# Tuning a minibinder against an Xcc1710-like protein

The target is an Xcc1710-like domain-containing protein from Burkholderiaceae.

Target sequence: MKLHQESLQANNAVTAYGPDYVDINKERFTHSVVVQPTGPVQAWPVNSFTALQPEHFAALLDGTPEVVIFGSGQRLRFPHPRLTSALTSVRIGVETMDFQAACRTYNILMAEGRKVTAVLLIENETSA

Starting binder sequence: GEYEELFIKTFEKNKIPLSFIGDPGVIPYFSKFTIKFQDLYKKAEKEGSEEAFKKVEEKLEKLFKETLRRIREFLRRRQ

Here is the predicted structure of the unmutated complex.
């Protein structure tokens, strides 16, 4: 019976990253993503820090994470608490890190079997 | 913004590098800290007075030191 083998093989791992991309299981994404230990990598519809809205973080409730790691890009920038209220009101913390730290922290927590969600901001600075 | 500045200031005052947030062993402790800090900050923002923000800063200092105490206990027990 192979019905549960998907959960054992479906772990999402960051395998590379750079200034304008992140590779999840060797697949390259050049836009912001939401990454959970299982399930498909999702596009996050935000391409700049100043465009963040409450609904962008509220959407992360669906995964029922114990913690959210927010990678704010190449520079550490903290979202205003109003933006993350939907998560914190149900006691899900949002920890802000630069991109490299977020990727590393996500991988370690995921490997430990924790219910972590990484939301990784990739900004298209040249289009602005 | 002012939230970010106050957050960073708290770490600086206690001589804790911001990179410490990314330590996986301490994430649960900082998650609780962050939730409480955000609640305090939002309350002060509603009041909007300089006094309200000073009270947040004072409470935040106590909260951060307690968080560090719990982290030290956790790290010690993992040895």
């Amino acid at each position: 019976m192979k019905l549960h083998q998907e959960s054992l093989q479906a772990n999402n791992a960051v395998t590379a990253y750079g200034p304008d991309y992140v590779d999840i299981n060797k697949e390259r994404f050049t836009h912001s993503v939401v990454v959970q230990p299982t399930g498909p990598v999702q596009a996050w519809p935000v391409n700049s820090f100043t465009a963040l809205q409450p609904e962008h973080f509220a959407a992360l409730l669906d995964g029922t994470p114990e913690v959210v790691i927010f990678g704010s890009g190449q520079r550490l920038r903290f979202p205003h608490p109003r933006l993350t209220s939907a998560l914190t009101s149900v006691r899900i913390g949002v920890e802000t890190m630069d991109f490299q730290a977020a990727c590393r922290t996500y991988n370690i927590l995921m490997a430990e079997g924790r219910k972590v969600t990484a939301v990784l901001l990739i900004e298209n600075e040249t289009s602005a | 913004g002012e939230y970010e500045e106050l957050f960073i200031k708290t770490f600086e005052k206690n001589k804790i590098p911001l990179s410490f947030i990314g330590d996986p062993g301490v994430i649960p402790y900082f998650s609780k800290f962050t939730i409480k800090f955000q609640d305090l900050y939002k309350k002060a923002e509603k009041e909007g007075s300089e006094e309200a923000f000073k009270k947040v800063e004072e409470k935040l200092e106590k909260l951060f030191k307690e968080t560090l105490r719990r982290i030290r206990e956790f790290l010690r027990r993992r040895q």

All complexes here are modelled, and the binding outcomes drawn from them are predictions, not measurements.

## Binder helix 2 and the contacts around target F78 and P81

Trial 1 makes the change I21G in helix 2 of the starting binder, our first baseline. I21 only grazes target E95 and M97. The variant is predicted to bind far less avidly than the baseline, and it has no reliable modelled pose. Glycine may loosen the helix or remove packing that supports the binder's fold.

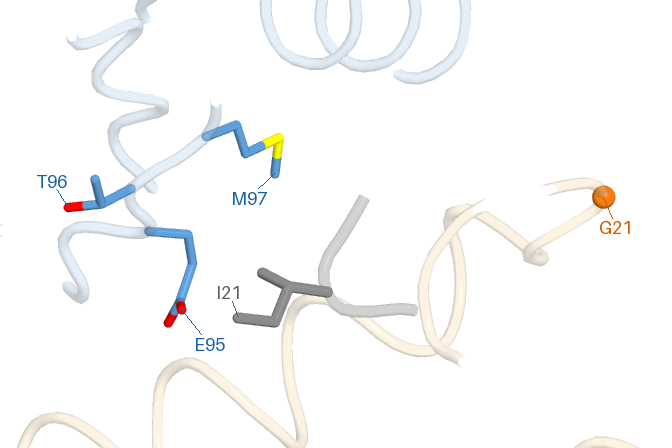
I21G laid onto the earlier pose, with the old side chain gray, the new residue orange, and target E95, T96 and M97 blue. Only one of the repeated predictions is pictured each time, with dashes for its possible hydrogen bonds; some don't hold up in repeat predictions, and the text doesn't count them.

Trial 2 tries I21P at the same position, together with Q38N in helix 3, where Q38 rests on target P81 and hydrogen-bonds to T84. Against the baseline, the pair is predicted to leave a far poorer binder. No dependable complex emerges. Proline could distort helix 2, but this trial alone cannot separate the changes.

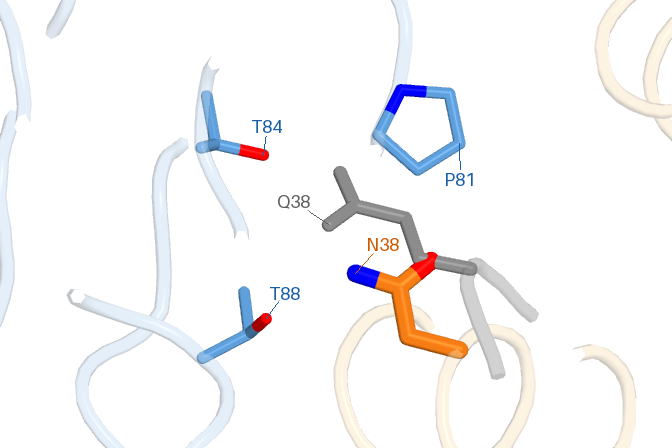
Q38N beside target P81, T84 and T88.

Trial 3 combines E4K and S31A. E4, in helix 1, lies against target F78 and hydrogen-bonds to its backbone. S31, in helix 3, bonds to the backbone of target G93 and, through its own backbone, to target E95. Predicted binding moves sharply downward, and the binder's placement becomes uncertain. The charge reversal, the lost hydroxyl or both could be responsible.

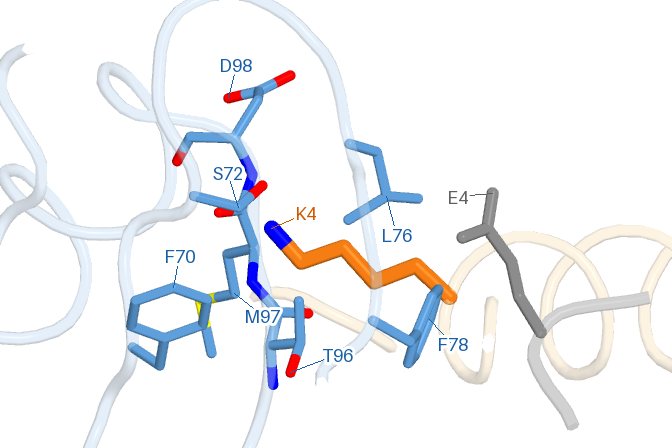
E4K laid onto the earlier pose, with target residues including L76, F78 and M97.

Trial 4 pairs Y3L with E45D. Y3, in helix 1, sits against target F78 and P81, while E45, in helix 3, hydrogen-bonds to target H80. Under these changes, binding is expected to be much worse. There is no trustworthy pose to inspect, though either smaller side chain might fall short of its partners.

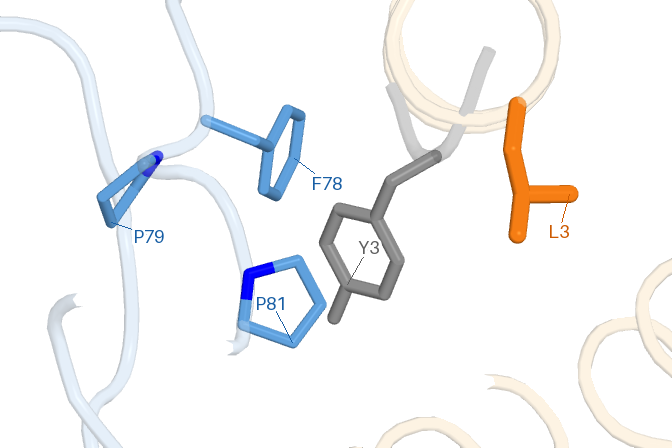
Y3L beside target F78, P79 and P81.

Trial 5 makes K42L and R70K. K42, in helix 3, touches target P81 and hydrogen-bonds to S85, whereas R70, in helix 4, has no lasting target contact. Put simply, the pair is predicted to make the binder stick more tightly, and both changes enter the baseline. L42 gives up the hydrogen bond and nestles against target P81 and R82, while K70 stays out of the interface. Nonpolar packing by leucine is a plausible reason, although neither change is tested alone.

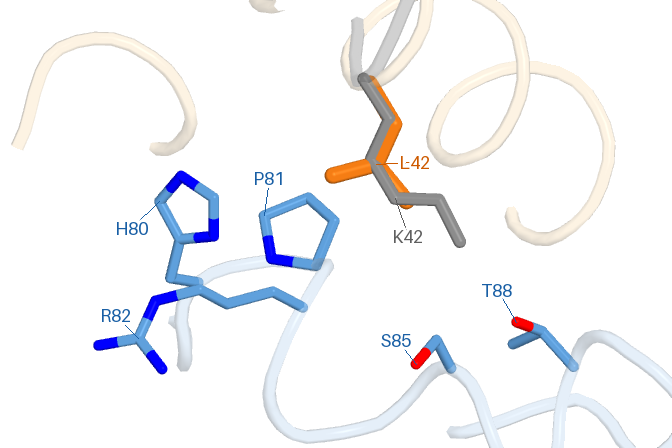
K42L among target H80, P81, R82, S85 and T88.

Trial 6 introduces Y3N, replacing the ring that lies on target F78 and P81. Against the target, this form is predicted to perform far worse than the baseline. N3 makes no stable contact, and the binder loses both E4's bond to target F78 and I35's contact with target I92, although Y41 now meets target H80. These scattered effects suggest that tyrosine helps seat the whole binder.

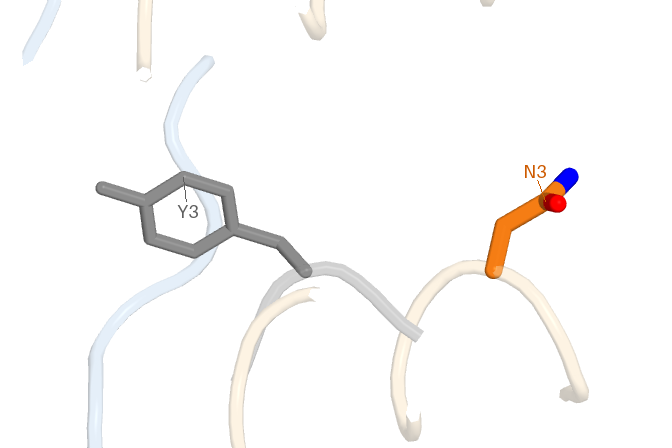
Y3N with the old binder laid onto the new pose and no target residue near enough to draw.

Trial 7 combines Q38W and E45S, replacing the hydrogen-bond partners of target T84 and H80. The variant is expected to bind far less avidly than the baseline, and its pose is unresolved. Tryptophan may crowd the surface near target P81, or serine may be too short to reach H80.

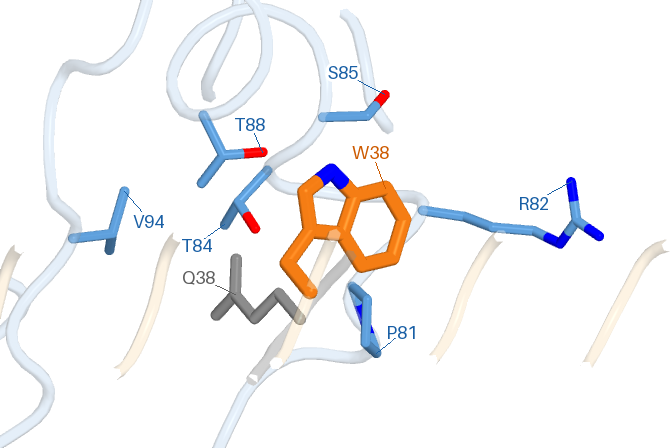
Q38W among target P81, R82, T84, S85, T88 and V94.

## Binder helix 3 along target T88 to E95

Trial 8 makes T34R. T34 both touches and hydrogen-bonds to target E95. Against the baseline, the change is predicted to leave a much poorer binder. R34 forms a salt bridge with target E95, bonds to the V94 backbone and reaches F78, and binder L18 meets target L76. However, E4's bond to target F78 and I35's contact with target I92 disappear. Accommodating the long arginine probably shifts the binder, so even an attractive salt bridge can come at a net cost.

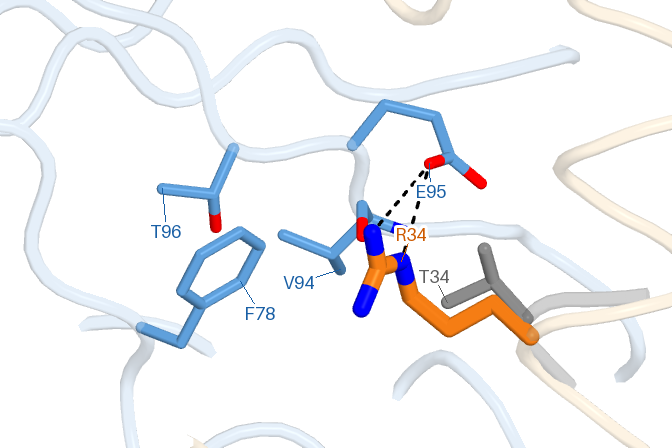
T34R with target F78, V94, E95 and T96.

Trial 9 tests I35L, where isoleucine lies against target T88, R91, I92 and G93. The predicted direction for binding is downward. L35 keeps these partners except I92. Elsewhere, Q38 loses its bond to target T84 and L18 gains contact with target L76. Leucine is the same size as isoleucine but branches farther from the backbone, so shape is the likely problem.

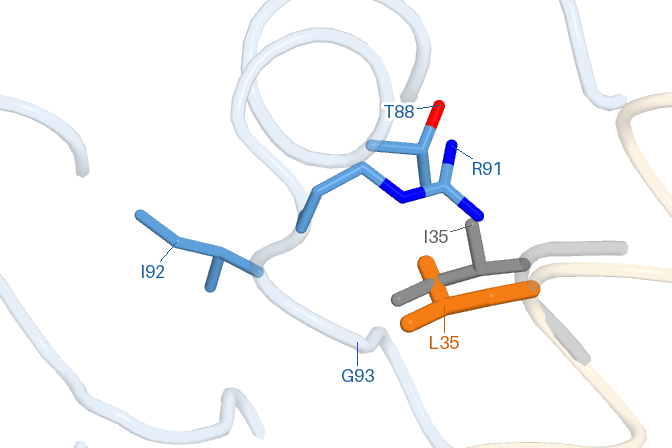
I35L against target T88, R91, I92 and G93.

Trial 10 puts I35S on that same target patch. Under I35S, modelled binding is far worse. S35 touches only target T88 and R91. Binder Q38 picks up target T88, while E4 loses its bond to target F78. A small polar side chain probably cannot replace the nonpolar surface that isoleucine buries.

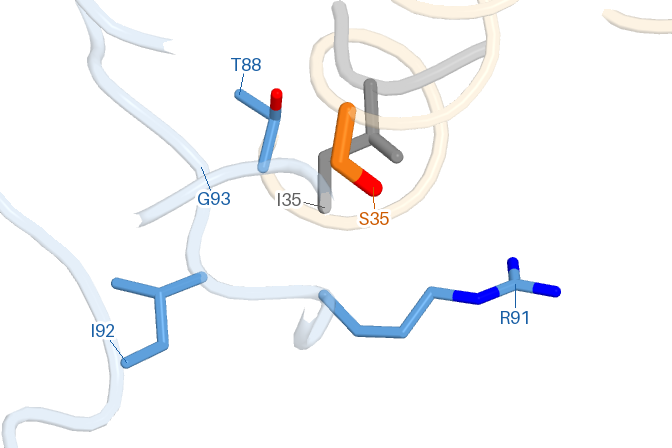
I35S against target T88, R91, I92 and G93.

Trial 11 combines I35V at this patch with G22A in helix 2, where the glycine backbone hydrogen-bonds to target T105. Put simply, the binder is expected to stick about as before, so the baseline stays. A22 keeps the backbone bond and adds contact with target M97. V35 touches the same target residues as serine did, which suggests that its nonpolar, isoleucine-like branching matters more than reaching I92. A22 could also be offsetting a loss.

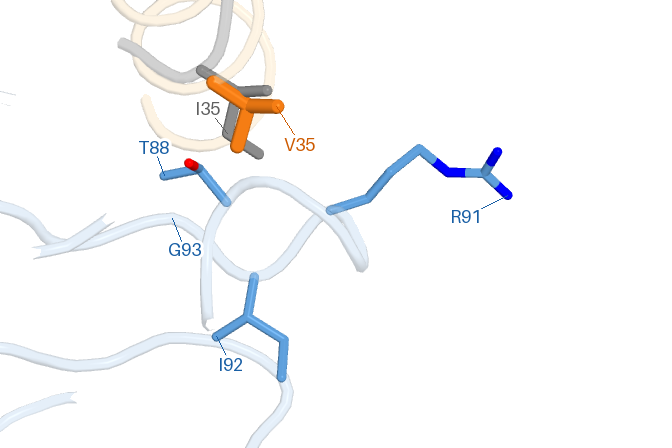
I35V against target T88, R91, I92 and G93.

## The target's F78 loop, R114 and the P81 helix

Trial 12 makes Y3M, again replacing the tyrosine on target F78 and P81. Against the target, this form is computed to perform far worse than the baseline, and it settles into no convincing pose. A flexible hydrophobic chain seems unable to stand in for the flat ring.

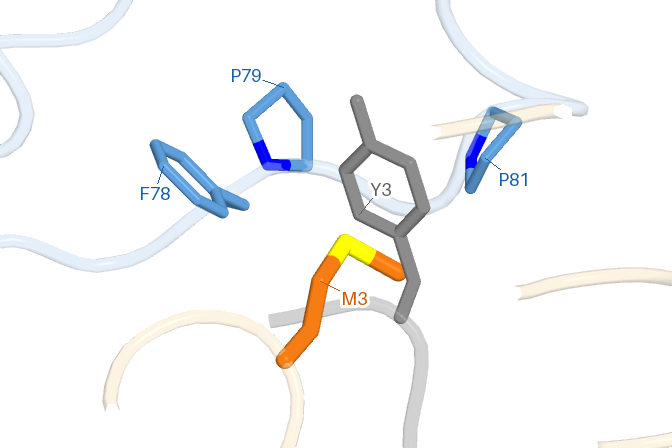
Y3M beside target F78, P79 and P81.

Trial 13 introduces P28T early in helix 3, where proline only brushes target R114. The variant is predicted to bind more avidly than the baseline, and P28T is carried forward with K42L and R70K. T28 hydrogen-bonds to target R114, and binder I8 now contacts target F78. The gain plausibly comes from offering arginine a hydroxyl partner, though removing proline may also let the helix settle differently.

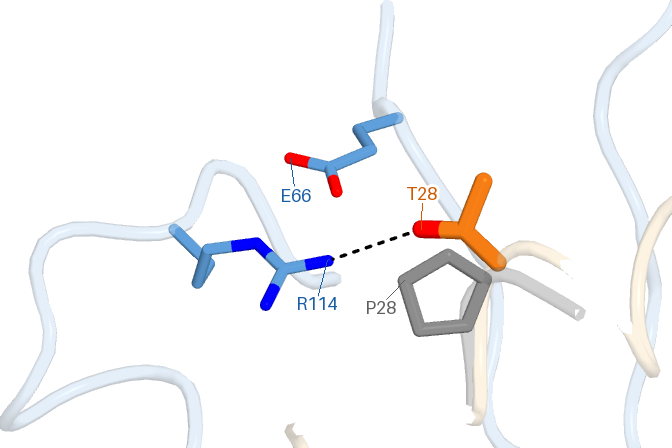
P28T with target E66 and R114.

Trial 14 makes K59E in helix 4, where lysine has no persistent target contact. Against the baseline, the change is predicted to leave binding essentially unchanged, and it is not kept. E59 also stays clear of the target, which probably explains why the charge reversal matters so little.

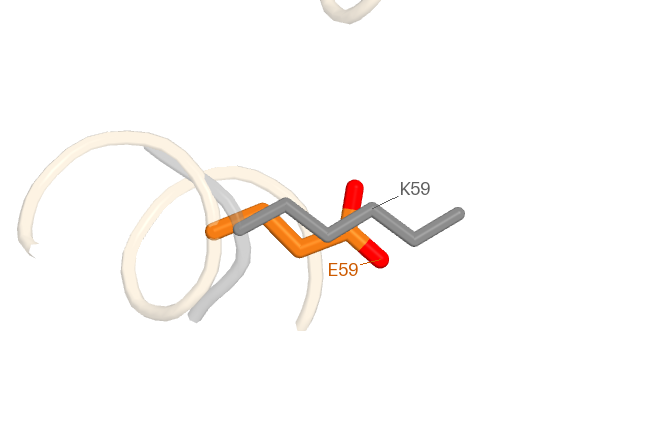
K59E, with no target residue near enough to draw.

Trial 15 tests L42F, replacing the leucine that rests on target P81 and R82. In summary, predicted binding heads steeply downward. F42 touches target R82 and S85, but neither it nor binder Y41 holds on to target P81. The larger ring seems to push this part of the helix off the proline.

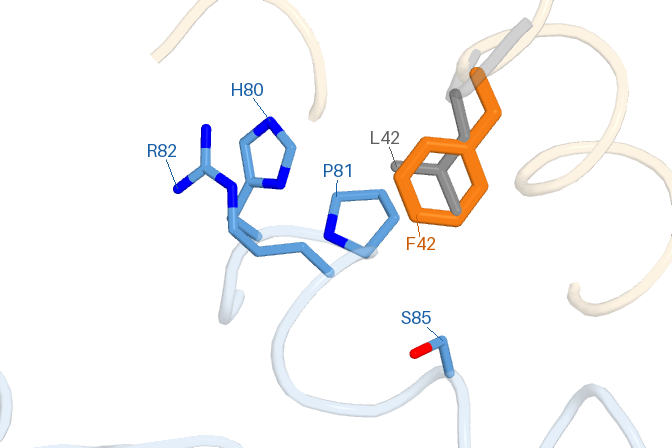
L42F among target H80, P81, R82 and S85.

Trial 16 makes Y3W, changing the ring that meets target F78 and P81. Under Y3W, binding is predicted to be far worse. W3 keeps both partners and adds a hydrogen bond to the backbone of target P79, so the contacts do not explain the drop.

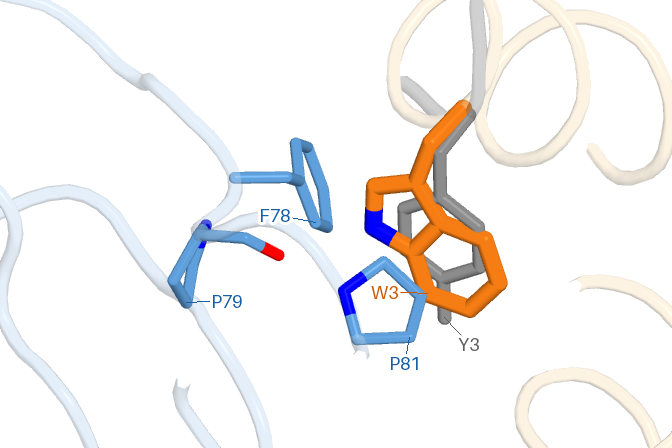
Y3W beside target F78, P79 and P81.

Trial 17 tries Q38N alone, shortening the side chain that touches target P81 and bonds to T84. Put simply, the binder is predicted to stick much as before, and the baseline keeps Q38. N38 retains target P81 but loses the T84 bond, which therefore seems dispensable. This points to I21P as the likelier cause in trial 2, although the baseline differs.

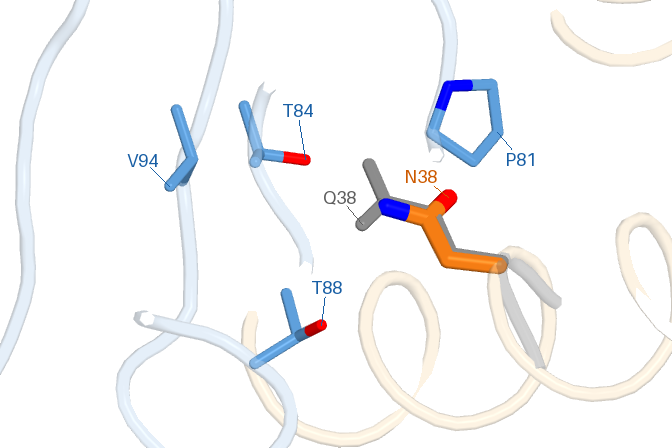
Q38N with target P81, T84, T88 and V94.

Trial 18 joins I35V and Q38N. I35 contacts target T88, R91, I92 and G93, and Q38 meets target P81 and T84. Against the target, this form is expected to perform on a par with the baseline, which stays in place. V35 touches target T88 and R91, N38 keeps both glutamine interactions, and T28 gains a bond to target E66. Both positions appear to tolerate shortening that preserves their chemistry.

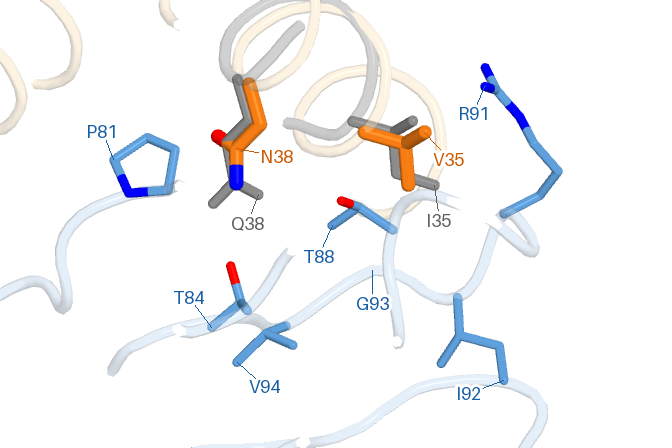
I35V and Q38N with target P81, T84, T88 and R91 through V94.

Trial 19 makes E4W, where glutamate lies against target F78 and bonds to its backbone. The variant is predicted to bind less avidly than the baseline and is set aside. W4 still touches target F78 but lacks the hydrogen bond, and aromatic packing apparently does not make up for it.

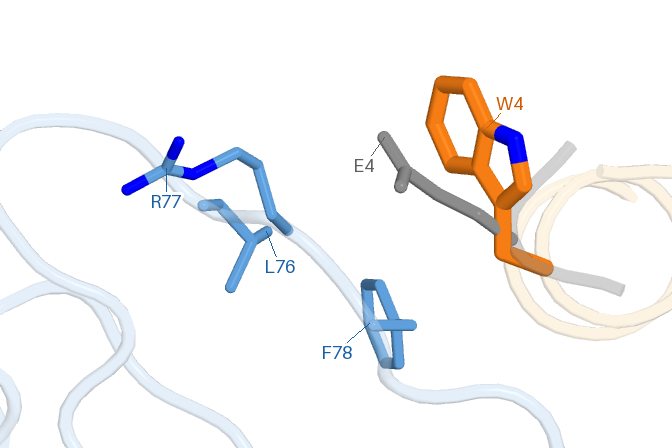
E4W beside target L76, R77 and F78.

## The whole interface

The best design carries P28T, K42L and R70K, and it is predicted to bind far better than the start.

Final binder sequence: GEYEELFIKTFEKNKIPLSFIGDPGVITYFSKFTIKFQDLYLKAEKEGSEEAFKKVEEKLEKLFKETLRKIREFLRRRQ

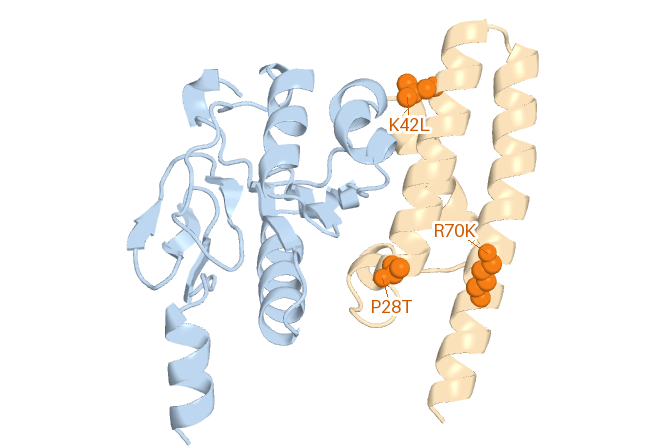
The final complex, with the target pale blue, the binder pale orange and side chains that differ from the start as orange spheres.

The predictions favor a binder that surrounds target F78 with Y3, E4, F7 and I8. Position 3 needs tyrosine over the polar, flexible or larger residues tried, and position 4 prefers hydrogen-bonding glutamate to tryptophan.

Along binder helix 3, they favor threonine at 28 for target R114, a compact threonine at 34 for target E95, and isoleucine or valine at 35 for target T88 and R91. Either amide, glutamine or asparagine, serves at 38, and leucine at 42 suits target P81 and R82. Binder S31 and E45 are worth retaining, though neither is changed alone.

The predictions argue against glycine and probably proline at binder position 21, arginine at 34, leucine or serine at 35, and phenylalanine at 42. On this target, they favor side chains that fit the existing pose over larger ones that add contacts.